# Shaping a nanobody against an EthD domain

The surface this nanobody covers is a helical stretch, its flanking loops and a neighbouring strand on an EthD domain-containing protein from Alphaproteobacteria. It mixes small and hydrophobic side chains with aspartates and arginines.

Target sequence: MATAVLIVRARLTNMADRQQFDSWYSTEHLPNGVRLYHAQRAWRCWSRTNPLVHIALYEFASVEEADAILDSSALATQMADFDRVWGTGITRTREVVEVAEELYSPA

Starting nanobody: QLQLVESGGGLVQAGGSLRLSCTASGSTSLMGWFRQGPGKEREFVASIYVKDDSIYYVDSVKGRFTISRDNAKNTLYLQMNSLKSEDTAVYYCAAYPAGSITDEKHWGKGTRVTVSS

The two are predicted to dock like this:
């Protein structure tokens, strides 16, 4: 059960990059992130209000595990891989959130 | 406020060598080099994670460039060997402050490298 989530938000500057970014993230960056971070699971989204905004979410069993990612060799690896492919044109922000409540529809 | 000062750029003949330096005014966590050639976007060259010295290179410089640092001097180096005309660029030092990789990179002003044939 997830207790914390690392949220990685990327803002593209050029819509022409979106298809390549989508494919690269799906085939390389998200899977590598799950493996390197030891995340319980991950998913990624494109914002419906700003189609240049991509959001990746990685779930962890504790706040401590999620917080540790923010100063880790795993994050450094992912940042270097991102910089290698995309250079400096895509701004990223990161935030760890603690899950306060999860509700599910009754089955 | 983290400040970065590069030095060591200059004019060098193809096949030659040059060593760049970058001194940081404060503690850093991930440091690296980017470069911007004429009419091109700034591109990644190499980086080093200061806690465990994990090193990353772009493929075009592997075997020719070596990134290193001197922790005591808080200084990052880039040894550039077997230089080619396509290595001509302004080289920028980049770094994150210690304790977080979540902030935007801090940048130096750059040092120019010109490789002549």
């Amino acid at each position: 059960m997830a207790t914390a989530v690392l949220i990685v938000r990327a803002r593209l500057t050029n819509m022409a990059d979106r298809q390549q970014f989508d494919s690269w993230y799906s085939t390389e960056h998200l899977p590598n992130g799950v493996r390197l971070y030891h995340a319980q699971r991950a998913w990624r989204c494109w914002s419906r209000t700003n189609p240049l905004v991509h959001i990746a979410l990685y779930e962890f069993a504790s706040v401590e595990e999620a917080d540790a990612i923010l100063d880790s060799s795993a994050l450094a690896t992912q940042m270097a891989d991102f910089d290698r492919v995309w250079g400096t044109g895509i701004t990223r922000t990161r935030e760890v959130v603690e899950v306060a409540e999860e509700l599910y529809s009754p089955a | 406020q983290l400040q970065l000062v590069e030095s060591g750029g200059g004019l060098v003949q193809a096949g030659g060598s040059l060593r760049l330096s970058c001194t940081a005014s404060g503690s850093t966590s991930l440091m690296g080099w980017f470069r911007q050639g004429p009419g091109k976007e700034r591109e990644f060259v190499a980086s080093i994670y200061v806690k465990d010295d994990s090193i990353y290179y772009v493929d075009s410089v592997k075997g020719r460039f070596t990134i290193s640092r001197d922790n005591a001097k808080n200084t990052l180096y880039l040894q550039m060997n077997s230089l080619k005309s396509e290595d001509t660029a302004v080289y920028y030092c980049a770094a994150y402050p210690a304790g977080s990789i979540t902030d935007e990179k801090h940048w130096g002003k750059g040092t120019r490298v010109t490789v002549s044939s």

All structures and shifts in binding described here come from computation, and none has been checked by experiment. Residues are numbered sequentially along each chain, not by an antibody scheme. Every mutation is in the binder, and each trial is compared with the parent sequence, meaning the best design so far.

## Tyr49Leu and Tyr56Met

What happens when Tyr49Leu, in CDR2, joins Tyr56Met in the following strand? Predicted affinity falls, and neither is kept. Tyr49 hydrogen bonds to target Asp71 and to the backbone of Asp71 and Ser72, whereas leucine only rests against target Ser73, Ala76 and Thr77. Met56 gives up a hydrogen bond to target Thr77, and binder Lys51 trades its salt bridge with target Asp71 for a backbone bond. The lost hydroxyls may explain the drop.

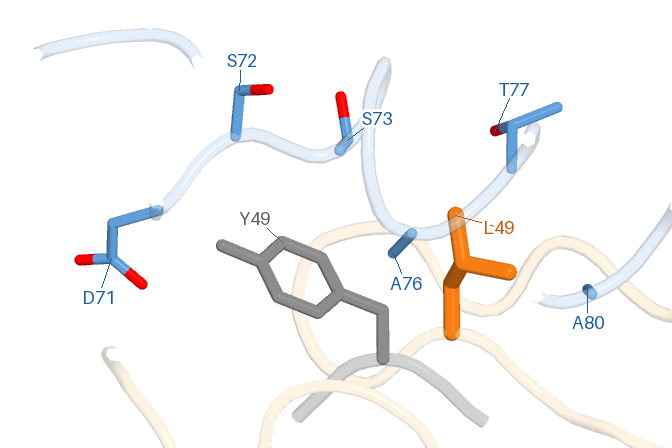
Tyr49Leu near target Asp71, Ser72 and Ala76, with the old side chain gray, the new one orange and target residues blue. The close-ups each come from a single predicted structure, whose polar contacts are dashed; the text follows the consensus of the predictions, so the two can differ.

## Tyr49Leu and Tyr96Asn

How does Tyr49Leu fare alongside Tyr96Asn in CDR3? The pair ranks worse and is set aside. Asn96 still touches target Met79, but leucine again cannot hydrogen bond to target Asp71 and Ser72. Suspicion falls on the shared Tyr49Leu, although neither trial isolates it.

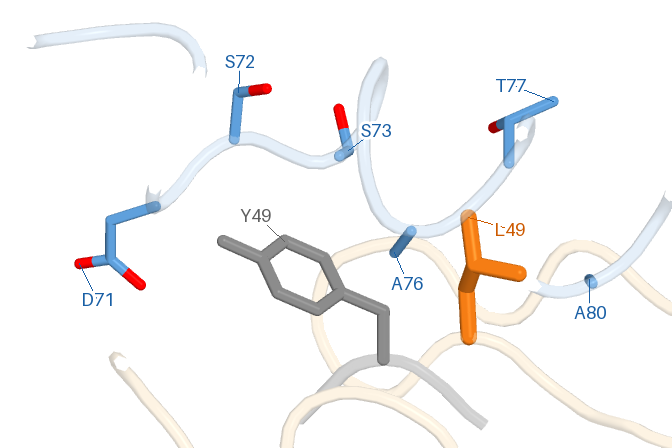
Tyr49Leu beside target Asp71, Ser72, Ala76 and Thr77.

## Ser29Met

What does Ser29Met do in CDR1? It is expected to enhance affinity and enters the parent sequence. Serine only grazes target Asp71, while methionine lies against target Asp71, Leu75 and Met79. Its long, flexible side chain probably covers hydrophobic surface that serine cannot reach.

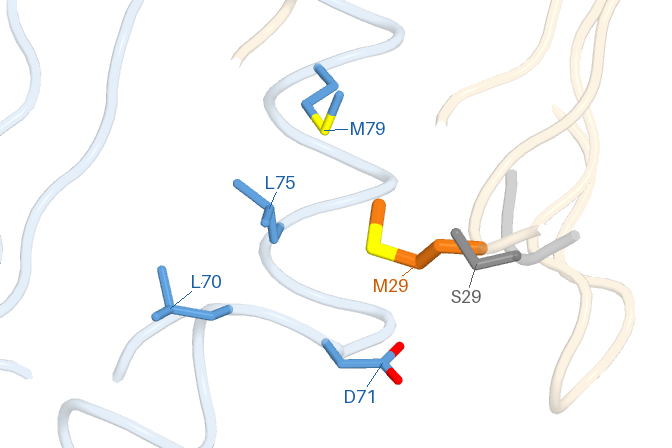
Ser29Met with target Asp71, Leu75 and Met79.

## Asp52Tyr and Tyr96Trp

What follows from adding bulk through Asp52Tyr, in CDR2, and Tyr96Trp? Predicted affinity falls sharply, so both are dropped. Asp52 brushes target Ser73, and tyrosine there finds no lasting partner. Trp96 meets target Met79 as before. Binder Tyr49 loses its bond to the target's Ser72 backbone, and binder Lys51 its packing against target Asp71, suggesting that the bulk disturbs CDR2.

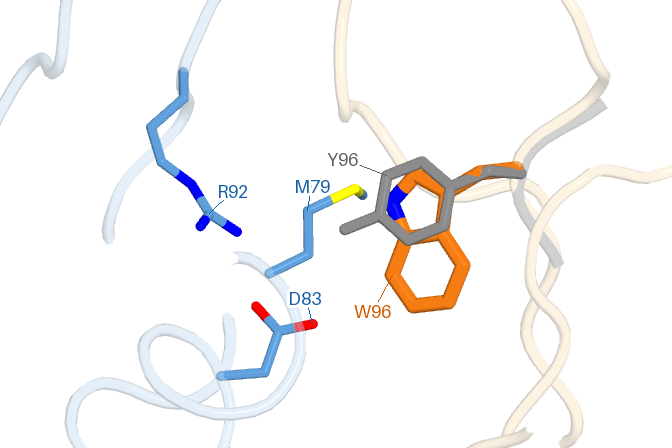
Tyr96Trp near target Met79, Asp83 and Arg92.

## Tyr49Glu and Asp103Gly

How does the design respond to Tyr49Glu with Asp103Gly in CDR3? It ranks far worse, and the parent sequence stands. Glu49 bonds to target Thr77 in place of Asp71 and Ser72, perhaps repelled by the aspartate. Asp103 forms salt bridges with target Arg92 and Arg94 and a backbone hydrogen bond with Arg92, all lost with glycine. Either mutation could be costly.

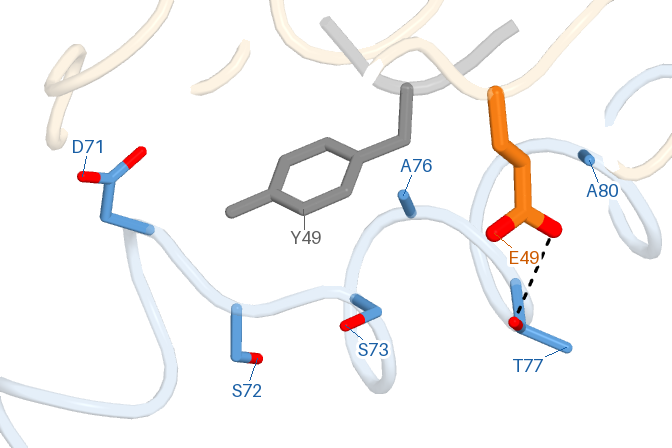
Tyr49Glu beside target Asp71, Ser72 and Thr77.

## Ile55Ala and Ile101Asn

What comes of Ile55Ala, at the end of CDR2, and Ile101Asn, in CDR3? Predicted affinity rises, and both are carried forward. Position 55 has no stable target contact before or after, and position 101 keeps its backbone pairing with target Arg94. Binder Thr102 gains a hydrogen bond to the backbone of target Arg92. CDR3 may sit better along the strand, but neither mutation can be credited alone.

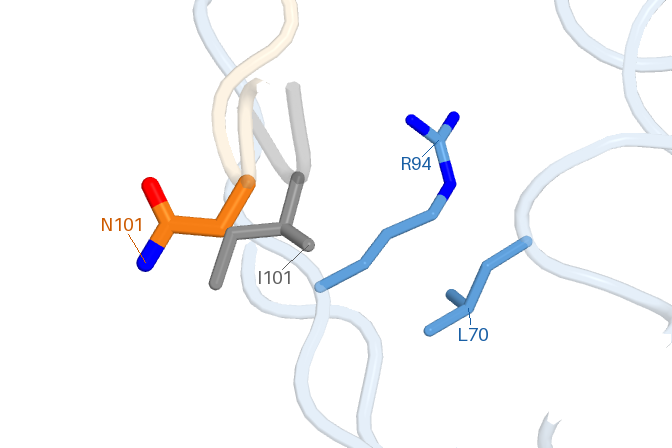
Ile101Asn with target Leu70 and Arg94.

## Tyr56Thr and Tyr96His

Where do the smaller polar side chains of Tyr56Thr and Tyr96His leave the design? They are expected to reduce affinity and are not retained. Tyr56 spans target Ala76, Thr77 and Ala80, but threonine reaches only Ala80. His96 stays against target Met79 without tyrosine's hydrogen bond to target Asp83, and binder Thr102 loses its new bond. Thinner coverage of the helix is one plausible cause.

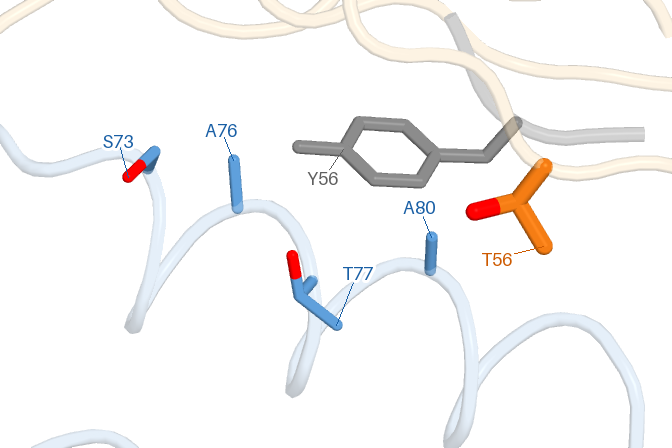
Tyr56Thr near target Ala76, Thr77 and Ala80.

## Thr102Tyr and Lys105Arg

What is the effect of Thr102Tyr and Lys105Arg, both in CDR3? The ranking is about level, so the parent sequence stays. Tyr102 exchanges the bond to target Arg92 for contact with target Thr93. Arg105 preserves the salt bridge to target Asp83 and reaches target Gly87 and Thr88, yet remains near the positive charge of Arg92. Gains and losses may cancel.

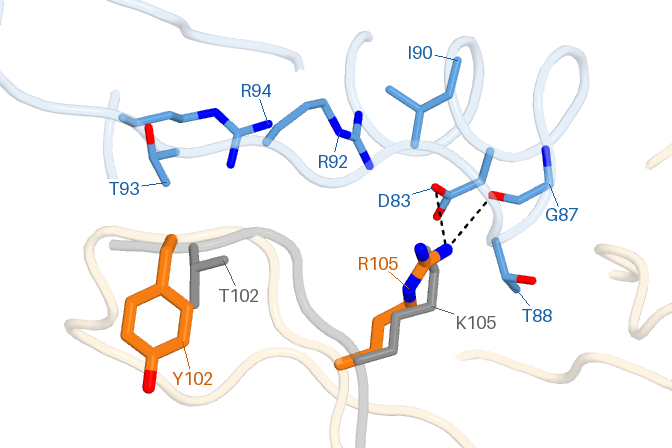
Lys105Arg and Thr102Tyr among target Asp83, Gly87, Thr88, Arg92 and Thr93.

## Tyr56Phe and Tyr96Val

What if Tyr56Phe and Tyr96Val make these positions nonpolar? The variant ranks better and becomes the parent sequence. Phe56 still covers target Ala76, Thr77 and Ala80, and Val96 still meets target Met79. The tyrosines' hydrogen bonds to target Thr77 and Asp83 disappear, so they seem dispensable. No new contact explains the gain, though avoiding the cost of burying hydroxyls might contribute.

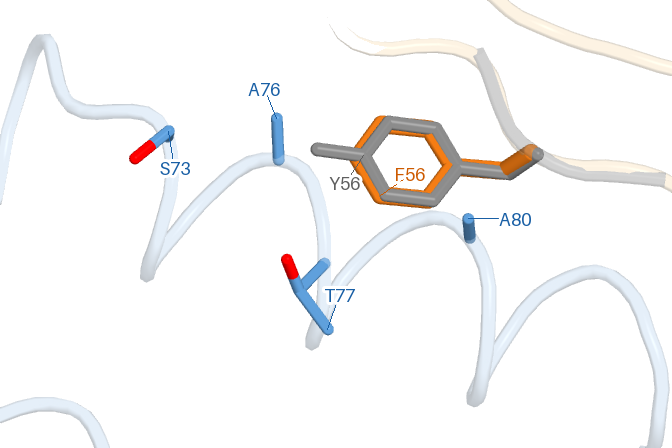
Tyr56Phe beside target Ala76, Thr77 and Ala80.

## Tyr49Glu and Asp52Ala

What results when Tyr49Glu and Asp52Ala relocate a negative charge within CDR2? Predicted affinity falls, and the pair is discarded. Glu49 hydrogen bonds to target Ser73 but lets go of target Asp71 and Ser72, while Ala52 skims Ser73 just as aspartate does. The contacts point to position 49 as the likelier cause.

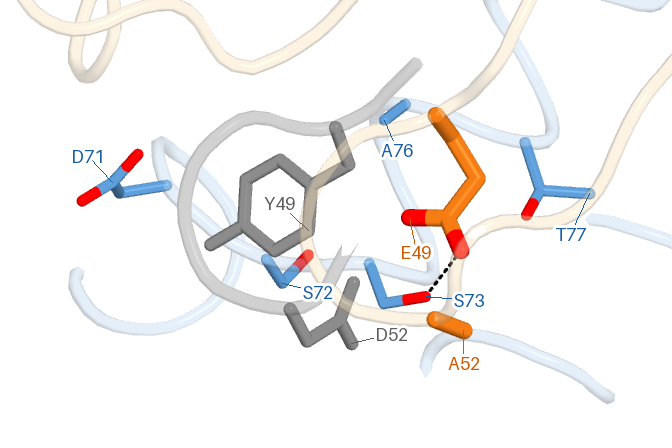
Tyr49Glu and Asp52Ala with target Asp71, Ser72 and Ser73.

## Tyr49Met

How does Tyr49Met perform on its own? It ranks far worse and is not kept. Methionine touches target Asp71 and Ala76 but makes none of tyrosine's hydrogen bonds, and binder Met29 loses contact with target Asp71 and Met79. A new bond from binder Asp52 to target Ser73 evidently cannot compensate. This trial isolates the value of Tyr49 and suggests that hydrophobic bulk is not enough there.

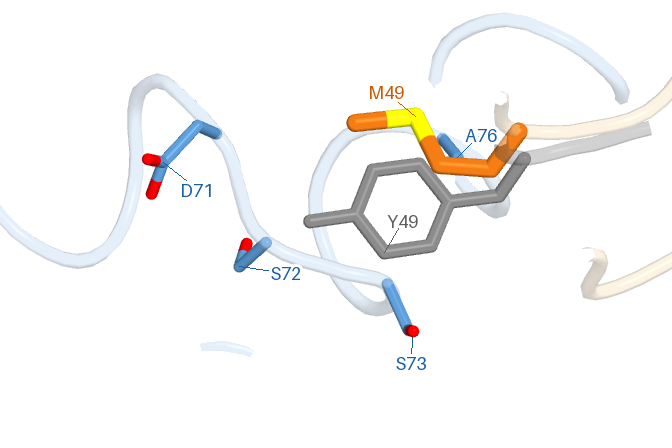
Tyr49Met near target Asp71, Ser72, Ser73 and Ala76.

## Ser47Val

What about Ser47Val, at the base of CDR2? It is expected to reduce affinity, so serine stays. Either residue scarcely reaches target Ala80, so direct contacts explain little. Binder Met29 and Val96 both lose touch with target Met79, hinting that the branched side chain shifts how the nanobody sits.

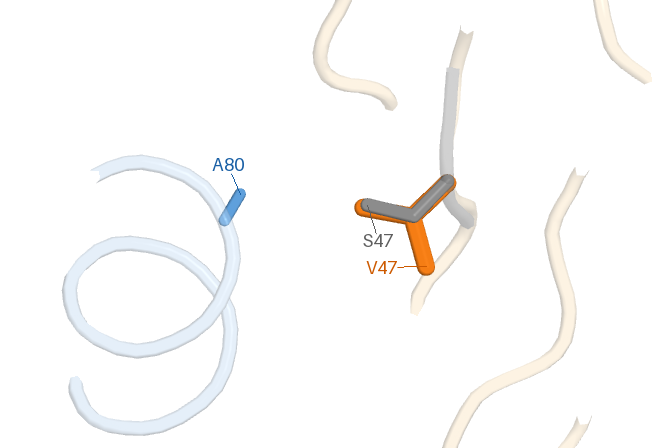
Ser47Val and target Ala80.

## Phe56His

How does a change of ring, Phe56His, compare? Predicted affinity is essentially unchanged, and phenylalanine remains. Histidine covers the same target residues, Ala76, Thr77 and Ala80, and adds a hydrogen bond to Thr77, while binder Met29 parts from target Met79. A flat ring seems to matter more here than the bond.

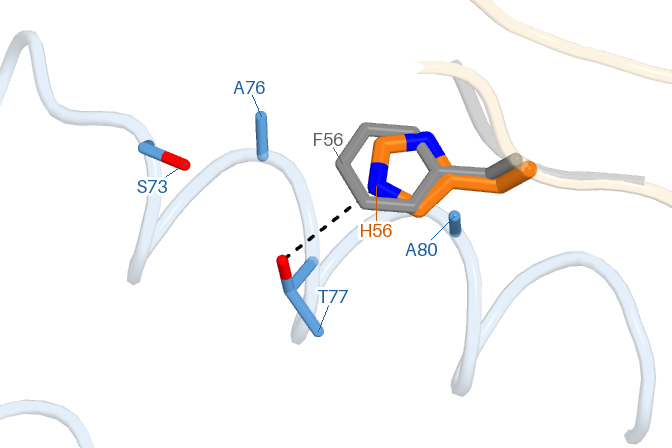
Phe56His with target Ala76, Thr77 and Ala80.

## Tyr49Gly and Val96Ile

What do Tyr49Gly and Val96Ile do together? Predicted affinity falls steeply, and neither is adopted. Ile96 keeps valine's contact with target Met79. Glycine, lacking a side chain, reduces the whole Tyr49 network to a faint touch on target Ala76, which probably accounts for most of the loss.

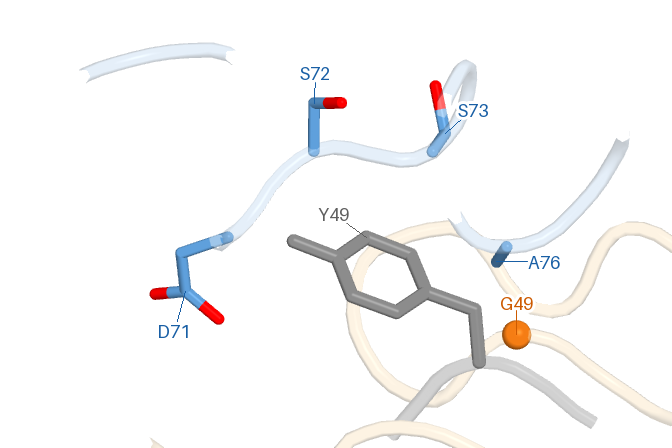
Tyr49Gly beside target Asp71, Ser72, Ser73 and Ala76.

## Tyr49His and Phe56Gln

Where does Tyr49His with Phe56Gln rank? It ranks far worse, leaving the parent sequence in place. His49 lies against target Ser72, Ser73 and Ala76 but lacks tyrosine's hydrogen bonds, perhaps because it is shorter. Gln56 loses contact with target Ala76. Both changes may contribute.

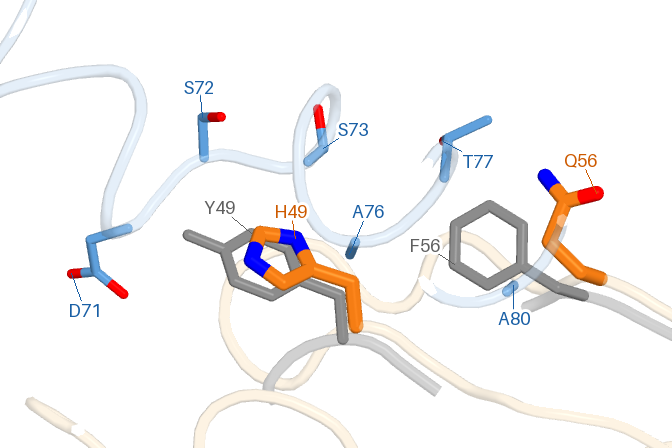
Tyr49His and Phe56Gln near target Asp71, Ser72, Ala76 and Ala80.

## Thr102Ile and Asp103Lys

What happens with Thr102Ile and Asp103Lys in CDR3? The pair is expected to reduce affinity greatly and is left out. In the parent sequence, both positions hydrogen bond to the backbone of target Arg92, and Asp103 also pairs with its charge. The variant cannot be placed reliably on the target, so its contacts are unknown. Repulsion between lysine and the target's arginines is a reasonable guess.

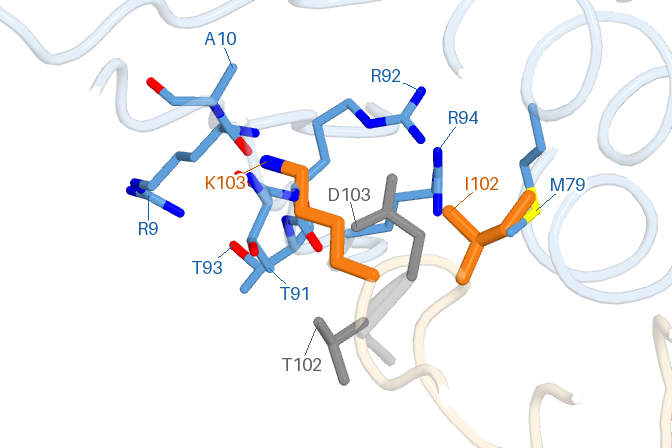
Asp103Lys and Thr102Ile, overlaid on the parent sequence's pose, near target Met79, Arg92 and Arg94.

## Asp52Ser

What does removing a charge through Asp52Ser do? The ranking hardly moves, and aspartate is retained. Both side chains make only glancing contact with target Ser73, so this charge appears to contribute little.

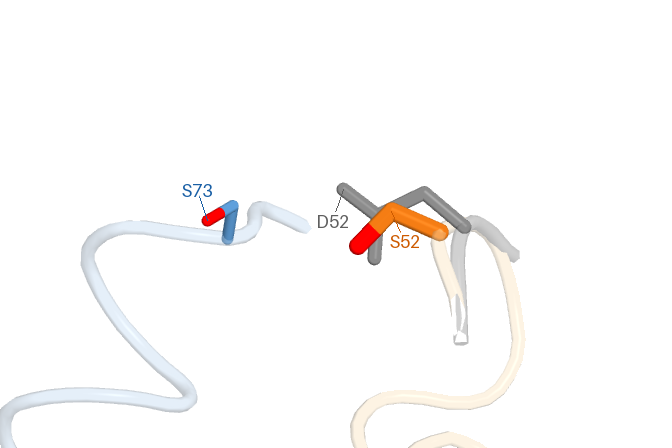
Asp52Ser beside target Ser73.

## What this target wants from a binder

The best design carries Ser29Met, Ile55Ala, Tyr56Phe, Tyr96Val and Ile101Asn. It ranks far better than the start, and its interface is predicted with confidence.

Final sequence: QLQLVESGGGLVQAGGSLRLSCTASGSTMLMGWFRQGPGKEREFVASIYVKDDSAFYVDSVKGRFTISRDNAKNTLYLQMNSLKSEDTAVYYCAAVPAGSNTDEKHWGKGTRVTVSS

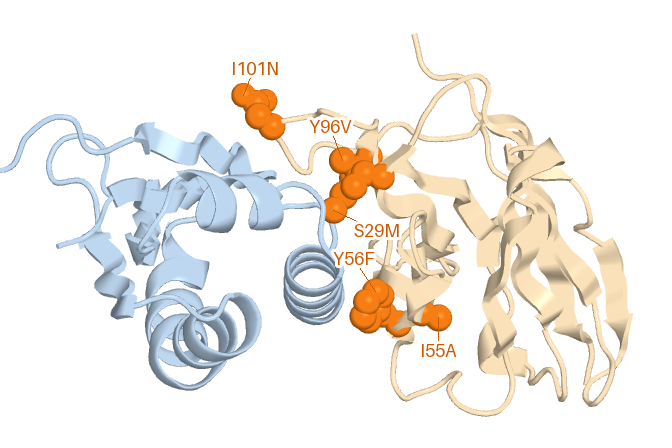
The whole final complex, with the target pale blue, the binder pale orange and side chains that differ from the start as orange spheres.

The predictions favor tyrosine at binder position 49, where it both lies against the helix and hydrogen bonds to the target's Asp71 and Ser72 loop. Along the helix, they favor methionine at 29 to reach target Leu75 and Met79, and a ring at 56, phenylalanine or histidine, over target Ala76, Thr77 and Ala80. A compact valine suffices at 96.

Along the strand, they favor backbone hydrogen bonding to target Arg92 and Arg94 from binder positions 101 to 103, with aspartate at 103 to complement the positive charge, although that evidence comes from paired mutations. Binder Phe34, Phe44 and Trp107 supply further packing that no trial varies, and binder Lys51 and Lys105 pair with target Asp71 and Asp83, respectively.

The predictions argue most clearly against replacing Tyr49 and also disfavor valine at 47. Less certainly, they warn against losing the ring at 56, removing or reversing the charge at 103, and enlarging 52 and 96 together.